# Substitutions in a nanobody against a ribonuclease P protein

The site studied here, on the ribonuclease P protein component of an unclassified Acidobacteriota bacterium, mixes many arginines and lysines with aromatic and small residues. A binder must accommodate those positive charges while covering the nonpolar surface between them. All structures and binding outcomes below are computed, not measured.

Target sequence: MDKLLRRSDFKRVYAGGAKVVGRYLVIFALAGDGEMRRLGITATRKIGGAVVRNRARRRIRELARSREALLEGWGGEIVVNVRRACAEVAWNALAEDFERCVKRARTAPRPPVS

Starting nanobody: QVQLQESGGGLVQAGGSLRLSCAASGRTDNLYLMAWFRQTPGKEREFVAAIFWSDDDTLYADSVKGRLTISRGNAKNTVSLQMNVLKPDDTAVYYCAALVEEDDGFDRYWGQGTQVTVSS

Predicted complex (target, then binder):
């Protein structure tokens, strides 16, 4: 999954994307016209210091890589907002939450009514 | 908690203009963006335009670019949608949305919607 790098791309996803709330993370997902997939990760200073933020980003990048098959047939842009617990929670709990959120995000109408 | 109140909808002939307004009240200290969406019966809600609170940057759907303009209103925490050269395809319920930054992400709030009807 390619990286979402530009500020304008994050803005587009936040403005128009579907929001999916998990236990340890929140996903904004904006469906695209093609099959390309891009991932952005937001870890604010409020979740912890640099070590905590970098650990959370690493865990999400690994899940995005290892679970990319869950997005087969779907294209678009995803922004993951991480919570503090994302850095420390047991791997299986984080993985289950990530998988659930991604499955919901790919089928959510743009944007969901809720 | 944020409340959004739309106004300015109505009936207009094709080629005409309308100006929608939306006011946000409540806990608006960390307002990130305000936006307009629209929906026709049986279809998904469609993004129209957004304005970002920190830098007044704007985004538009391709279908409305050049005809619709989002801007801040004169009153605090308000936005306007200037709609020019209206087409029958612009007929929809227009919803105001606000995205507010919280400690653990963003909360999205919706208005009740205002009907815009464009007749031929």
């Amino acid at each position: 999954m390619d990286k979402l790098l530009r500020r304008s791309d994050f803005k587009r996803v936040y403005a128009g994307g579907a929001k999916v709330v998990g236990r340890y993370l929140v996903i904004f997902a904006l469906a695209g016209d093609g099959e390309m997939r891009r991932l952005g990760i937001t870890a604010t200073r409020k979740i912890g210091g640099a070590v905590v933020r970098n650990r959370a980003r690493r865990r999400i990048r690994e899940l995005a890589r290892s679970r990319e098959a869950l997005l087969e047939g779907w294209g678009g842009e995803i922004v993951v907002n991480v919570r503090r617990a994302c850095a420390e929670v047991a791997w299986n709990a984080l993985a289950e939450d990530f998988e659930r959120c991604v499955k919901r995000a790919r089928t959510a109408p743009r944007p969901p009514v809720s | 908690q944020v409340q959004l109140q739309e106004s300015g909808g109505g009936l207009v002939q094709a080629g005409g203009s309308l100006r929608l307004s939306c006011a946000a009240s409540g806990r608006t200290d960390n307002l990130y963006l305000m936006a307009w969406f629209r929906q026709t019966p049986g279809k998904e809600r469609e993004f129209v335009a957004a304005i970002f609170w920190s830098d007044d940057d704007t985004l538009y759907a391709d279908s409305v670019k050049g005809r619709l303009t989002i801007s801040r209103g004169n009153a605090k925490n308000t936005v306007s949608l200037q709609m020019n050269v209206l087409k029958p395809d612009d007929t929809a319920v227009y919803y105001c949305a606000a995205l507010v930054e919280e400690d653990d992400g963003f909360d999205r709030y919706w208005g009740q919607g205002t009907q815009v009807t464009v007749s031929s």

Numbering is sequential along each chain and follows no antibody scheme. Each step modifies the running best, initially the starting nanobody, and is compared with it.

## Step 1: L33G

With L33G, the modelled interface deteriorates sharply. The binder's Leu33, in CDR1, rests against target Ala15. Glycine removes that side chain and loosens the backbone, and the variant cannot be placed reliably on the target.

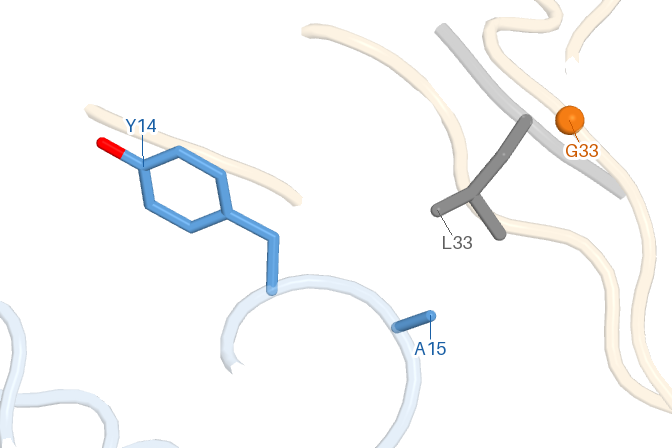
L33G beside target Tyr14 and Ala15, with the old side chain gray, the new one orange and target residues blue. Here and below, any dashes link polar atoms that lie close in one sampled model; the text goes by what most predictions agree on, which may be fewer bonds.

## Step 2: D57N

Predicted affinity is much lower with D57N. The binder's Asp57, in CDR2, forms a salt bridge with target Lys11, whereas the asparagine variant has no dependable binding mode. Because the two side chains are similar in size, the lost charge is the likely cause.

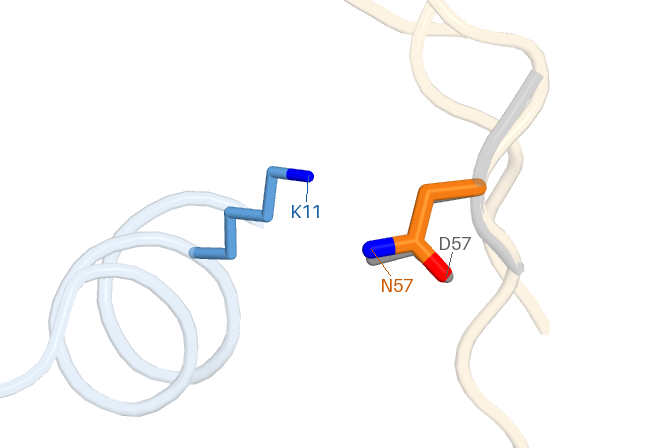
D57N, overlaid on the earlier pose, near target Lys11.

## Step 3: L33W/G105S

L33W/G105S makes the modelled interface far poorer. A bulky indole replaces the leucine against target Ala15, and serine replaces a CDR3 glycine that grazes target Asn81. Either could crowd the interface, but the resulting pose is too uncertain to tell.

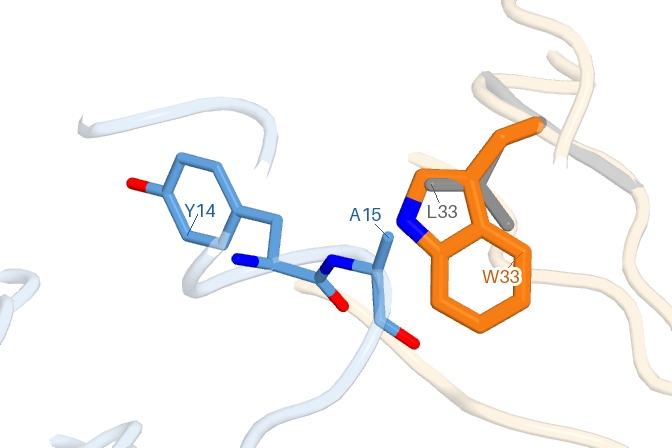
L33W, overlaid on the earlier pose, near target Tyr14 and Ala15.

## Step 4: Y32L/D55W

For Y32L/D55W, predicted affinity is much lower. The pair removes the CDR1 ring that lies on target Tyr14 and the CDR2 carboxylate that pairs with target Arg7 and Lys11. No trustworthy pose emerges, and the two effects cannot be separated.

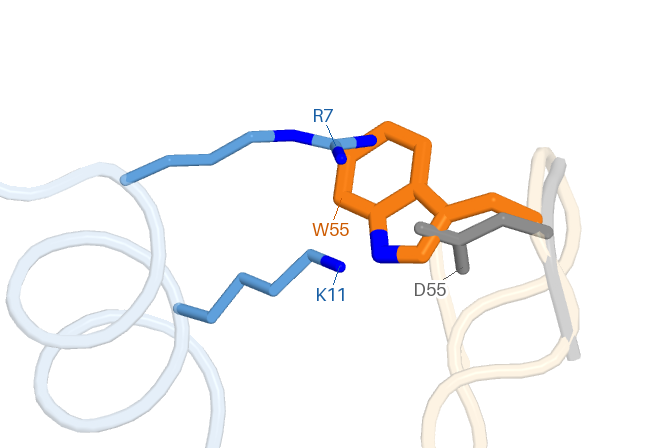
D55W, overlaid on the earlier pose, near target Arg7 and Lys11.

## Step 5: L33S

The modelled interface deteriorates with L33S, though less than with glycine. Serine does not keep leucine's contact with target Ala15. The binder's Phe52 and Arg108 now reach that alanine, while its Phe37 leaves target Pro111. Both small replacements suggest that leucine's nonpolar bulk is useful here.

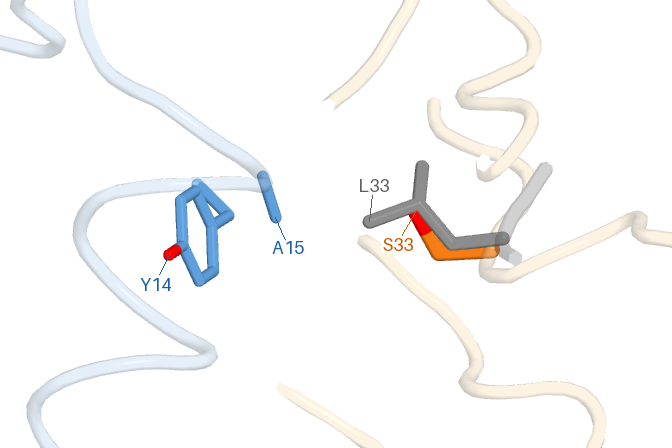
L33S beside target Tyr14 and Ala15.

## Step 6: E101L/F106Y

E101L/F106Y improves the modelled interface and becomes the running best. In CDR3, Leu101 brushes target Thr44, where glutamate had no stable partner. Tyr106 keeps phenylalanine's contacts with target Tyr14 and Phe28 and its backbone hydrogen bond to target Lys19.

Elsewhere, the binder's Leu33 reaches target Tyr14, its Glu44 lies against target Arg110, and its Ser54 hydrogen-bonds to target Arg7. The gain cannot be assigned to either substitution alone.

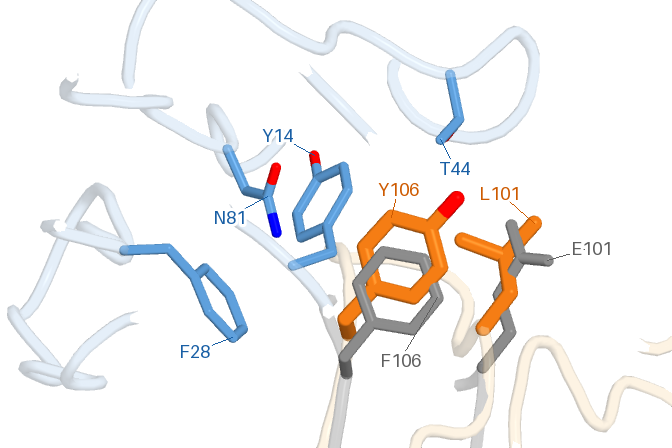
F106Y and E101L with target Tyr14, Phe28, Thr44 and Asn81.

## Step 7: G105S/R108Y

Predicted affinity is far lower for G105S/R108Y. The binder's Arg108, in CDR3, hydrogen-bonds to the backbone of target Tyr14 and Gly17, an arrangement that tyrosine is unlikely to reproduce. The variant's placement is uncertain, and the serine near target Asn81 may also contribute.

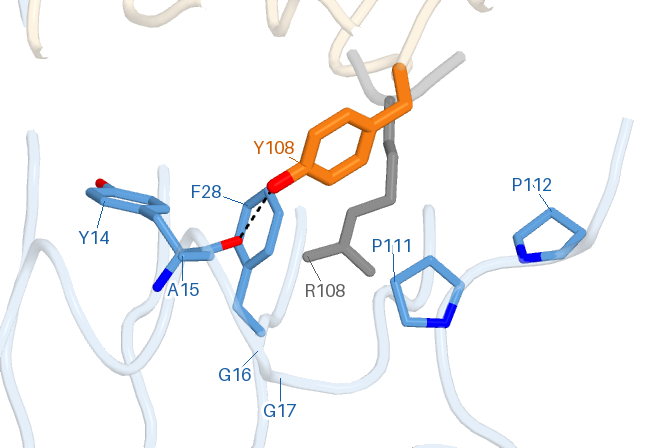
R108Y near target Tyr14, Ala15, Gly16, Gly17 and Phe28.

## Step 8: Y106A

With Y106A, predicted affinity is higher, and the alanine is carried forward. Binder position 106 gives up target Tyr14 and the backbone bond to target Lys19, and now lies against target Phe28 and Asn81. The binder's Leu101 takes up contact with Tyr14, and its Asp104 hydrogen-bonds to the backbone of target Arg84. CDR3 appears to resettle in a way that offsets the missing ring.

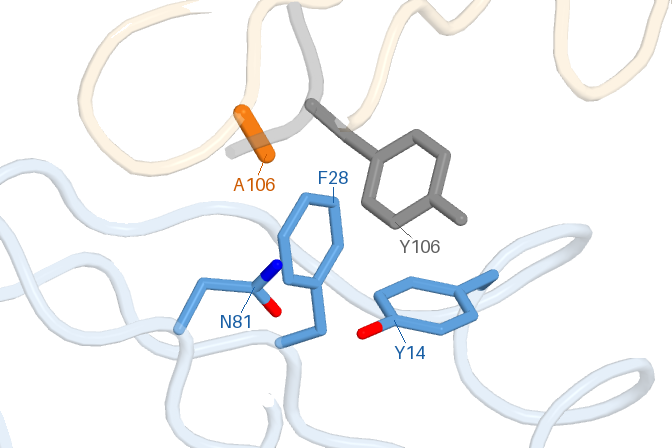
Y106A with target Tyr14, Phe28 and Asn81.

## Step 9: G105V

The modelled interface deteriorates on introducing G105V. The binder's glycine lightly contacts target Val26, Asn81, Val82 and Arg83, but valine only skims Arg83. A salt bridge from binder Asp103 to target Lys46 appears without rescuing the variant. In this version of the loop, the branched side chain may have no room to settle.

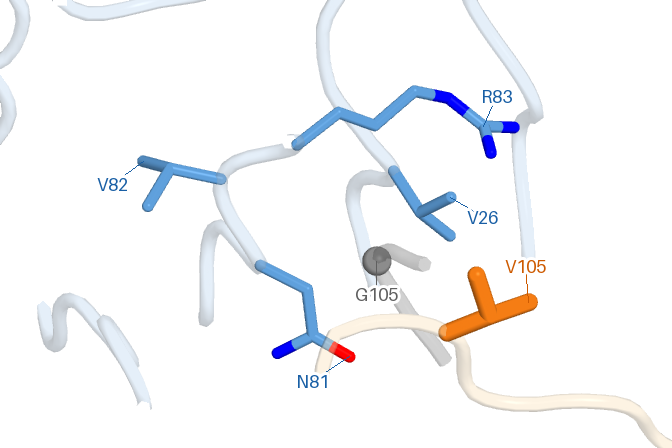
G105V near target Val26, Asn81, Val82 and Arg83.

## Step 10: D107N

D107N gives much lower predicted affinity. The binder's Asp107, in CDR3, only grazes target Lys19, while asparagine hydrogen-bonds to it, and binder Asp103 again pairs with target Lys46. However, the binder's Leu101 loses target Tyr14, and its Asp104 loses the bond to target Arg84. The negative charge may help position the loop on this basic surface even without a close salt bridge.

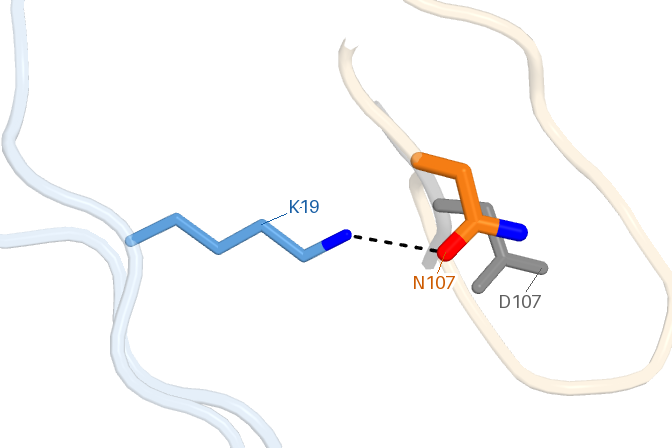
D107N beside target Lys19.

## Step 11: D104H

D104H causes the modelled interface to deteriorate markedly. The binder's Asp104 lies along target Arg83 and hydrogen-bonds to the backbone of target Arg84. Histidine makes only a bond from its own backbone to Arg83. A compact carboxylate probably suits these arginines better than a largely neutral ring.

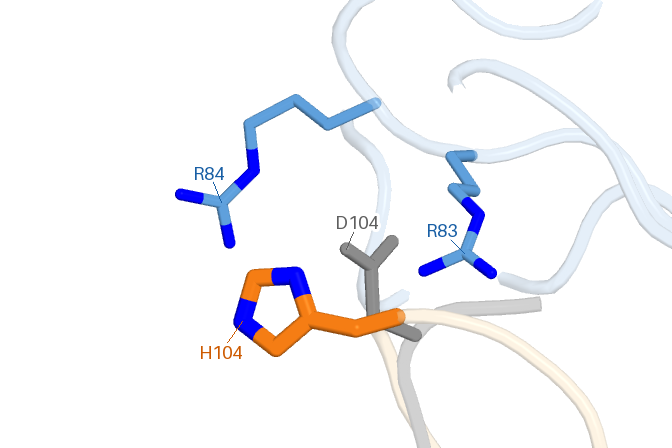
D104H with target Arg83 and Arg84.

## Step 12: R108K

Although R108K preserves charge, predicted affinity is far lower. The binder's hydrogen bonds to the backbone of target Tyr14 and Gly17 give way to glancing contacts with target Ala15, Gly17 and Lys19. The reach and spread of hydrogen-bond donors in arginine's guanidinium group seem to matter more than charge alone.

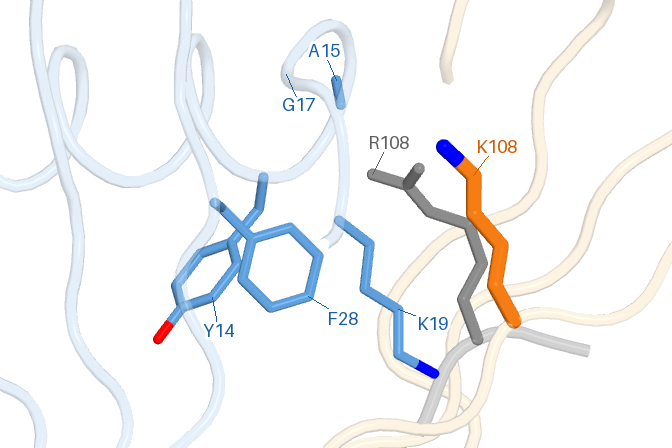
R108K near target Tyr14, Ala15, Gly17, Lys19 and Phe28.

## Step 13: L99R/L101A/R108G

With L99R/L101A/R108G, the modelled interface deteriorates severely, and no reliable pose remains. In CDR3, a charge replaces the leucine against target Tyr14 and Phe28, another leucine on Tyr14 is shortened, and Arg108 loses the side chain that bonds to the target backbone. Any of these could be responsible.

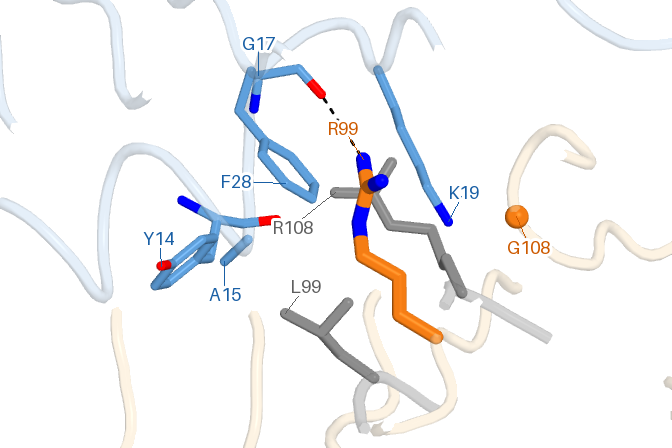
L99R and R108G near target Tyr14, Ala15, Gly17, Lys19 and Phe28.

## Step 14: L33I/L59R/L99Y

Predicted affinity is much lower with L33I/L59R/L99Y. The binder's Leu33 and Leu99, both on target Tyr14, change shape, while CDR2 Leu59, which rests on target Arg12, becomes positively charged. Poor fit and repulsion are both plausible, but the binding mode is too uncertain to distinguish them.

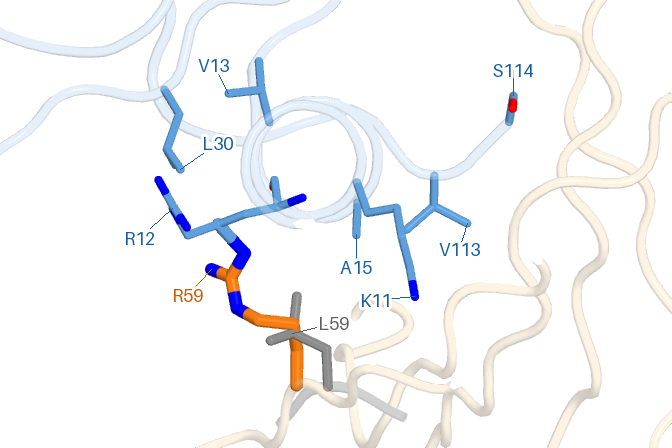
L59R near target Lys11, Arg12, Val13 and Ala15.

## Step 15: Y32F/S54M

Y32F/S54M leaves the modelled interface much poorer. The binder's Phe32 still lies on target Tyr14, but Met54, in CDR2, loses serine's hydrogen bond to target Arg7 and finds no lasting partner. That bond is the visible loss, although removing the tyrosine hydroxyl may also matter.

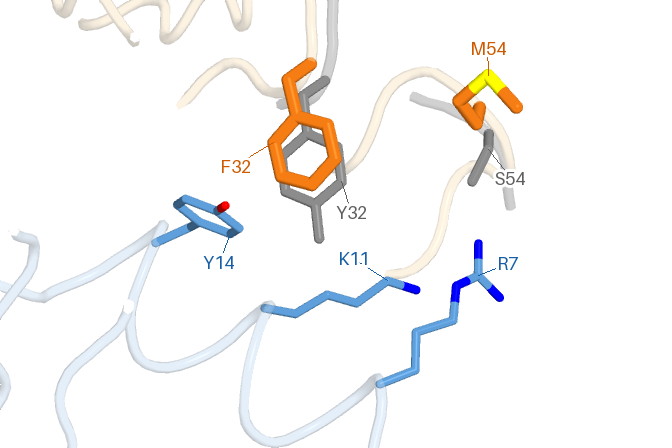
Y32F and S54M with target Arg7, Lys11 and Tyr14.

## Step 16: V100I/G105V/A106Y

The modelled interface improves with V100I/G105V/A106Y, which becomes the running best. The binder's Val105 now sits against target Val26, Asn81 and Arg83. Its Tyr106 covers target Tyr14 and Phe28 and makes a backbone hydrogen bond to Asn81. Binder Asp104 gains target Ile47, while binder Leu101 leaves Tyr14. Ile100, like the valine before it, has no persistent target contact.

G105V alone lowers predicted affinity, and removing Tyr106 raises it in step 8, so these positions appear to depend on their neighbours. Ile100 may contribute indirectly by shaping the loop.

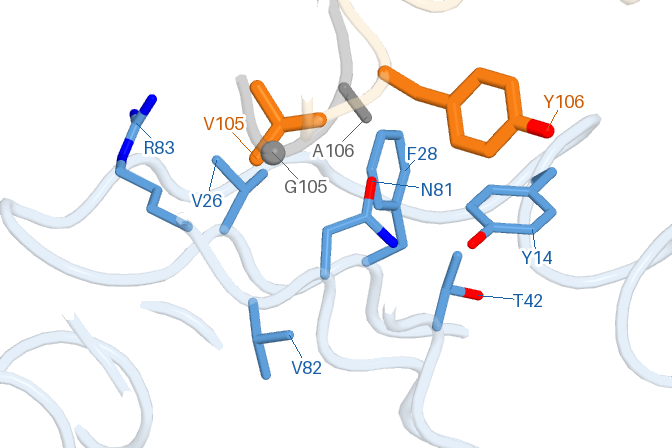
A106Y and G105V with target Tyr14, Val26, Phe28, Asn81 and Arg83.

## The final design and what the target favors

The best design overall comes from step 16 and differs from the start by V100I/E101L/G105V/F106Y, all in CDR3. Its predicted affinity is much higher than that of the starting nanobody, and its interface is modelled with confidence.

Final nanobody: QVQLQESGGGLVQAGGSLRLSCAASGRTDNLYLMAWFRQTPGKEREFVAAIFWSDDDTLYADSVKGRLTISRGNAKNTVSLQMNVLKPDDTAVYYCAALILEDDVYDRYWGQGTQVTVSS

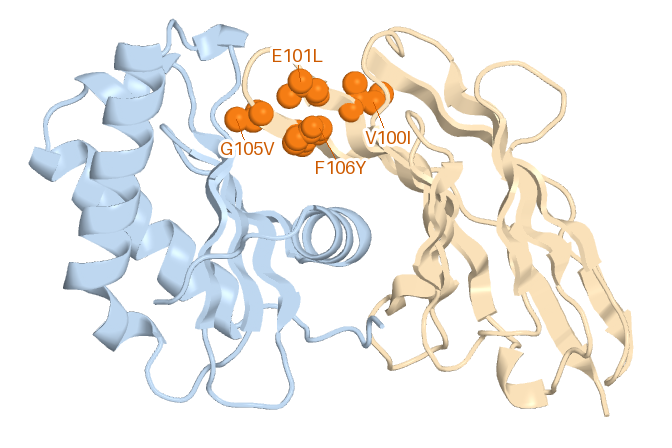
The final complex, with the target pale blue, the binder pale orange and side chains that differ from the start as orange spheres.

The predictions favor nonpolar cover over target Tyr14, Ala15 and Phe28, supplied by the binder's Tyr32, Leu33, Leu99 and Tyr106, with Val105 extending it toward target Val26. Around this patch, they favor aspartates facing basic residues: binder Asp55 and Asp57 at target Lys11, Asp104 at Arg83 and Arg84, and Asp107 at Lys19. Hydrogen bonds complete the interface, from binder Ser54 to target Arg7 and from binder Arg108 to the backbone of target Tyr14 and Gly17.

The single substitutions argue against shrinking binder Leu33, neutralizing its Asp57, Asp104 or Asp107, or exchanging its Arg108 even for lysine. Binder positions 105 and 106 are best chosen together with the rest of CDR3, since valine at 105 is favored only in combination.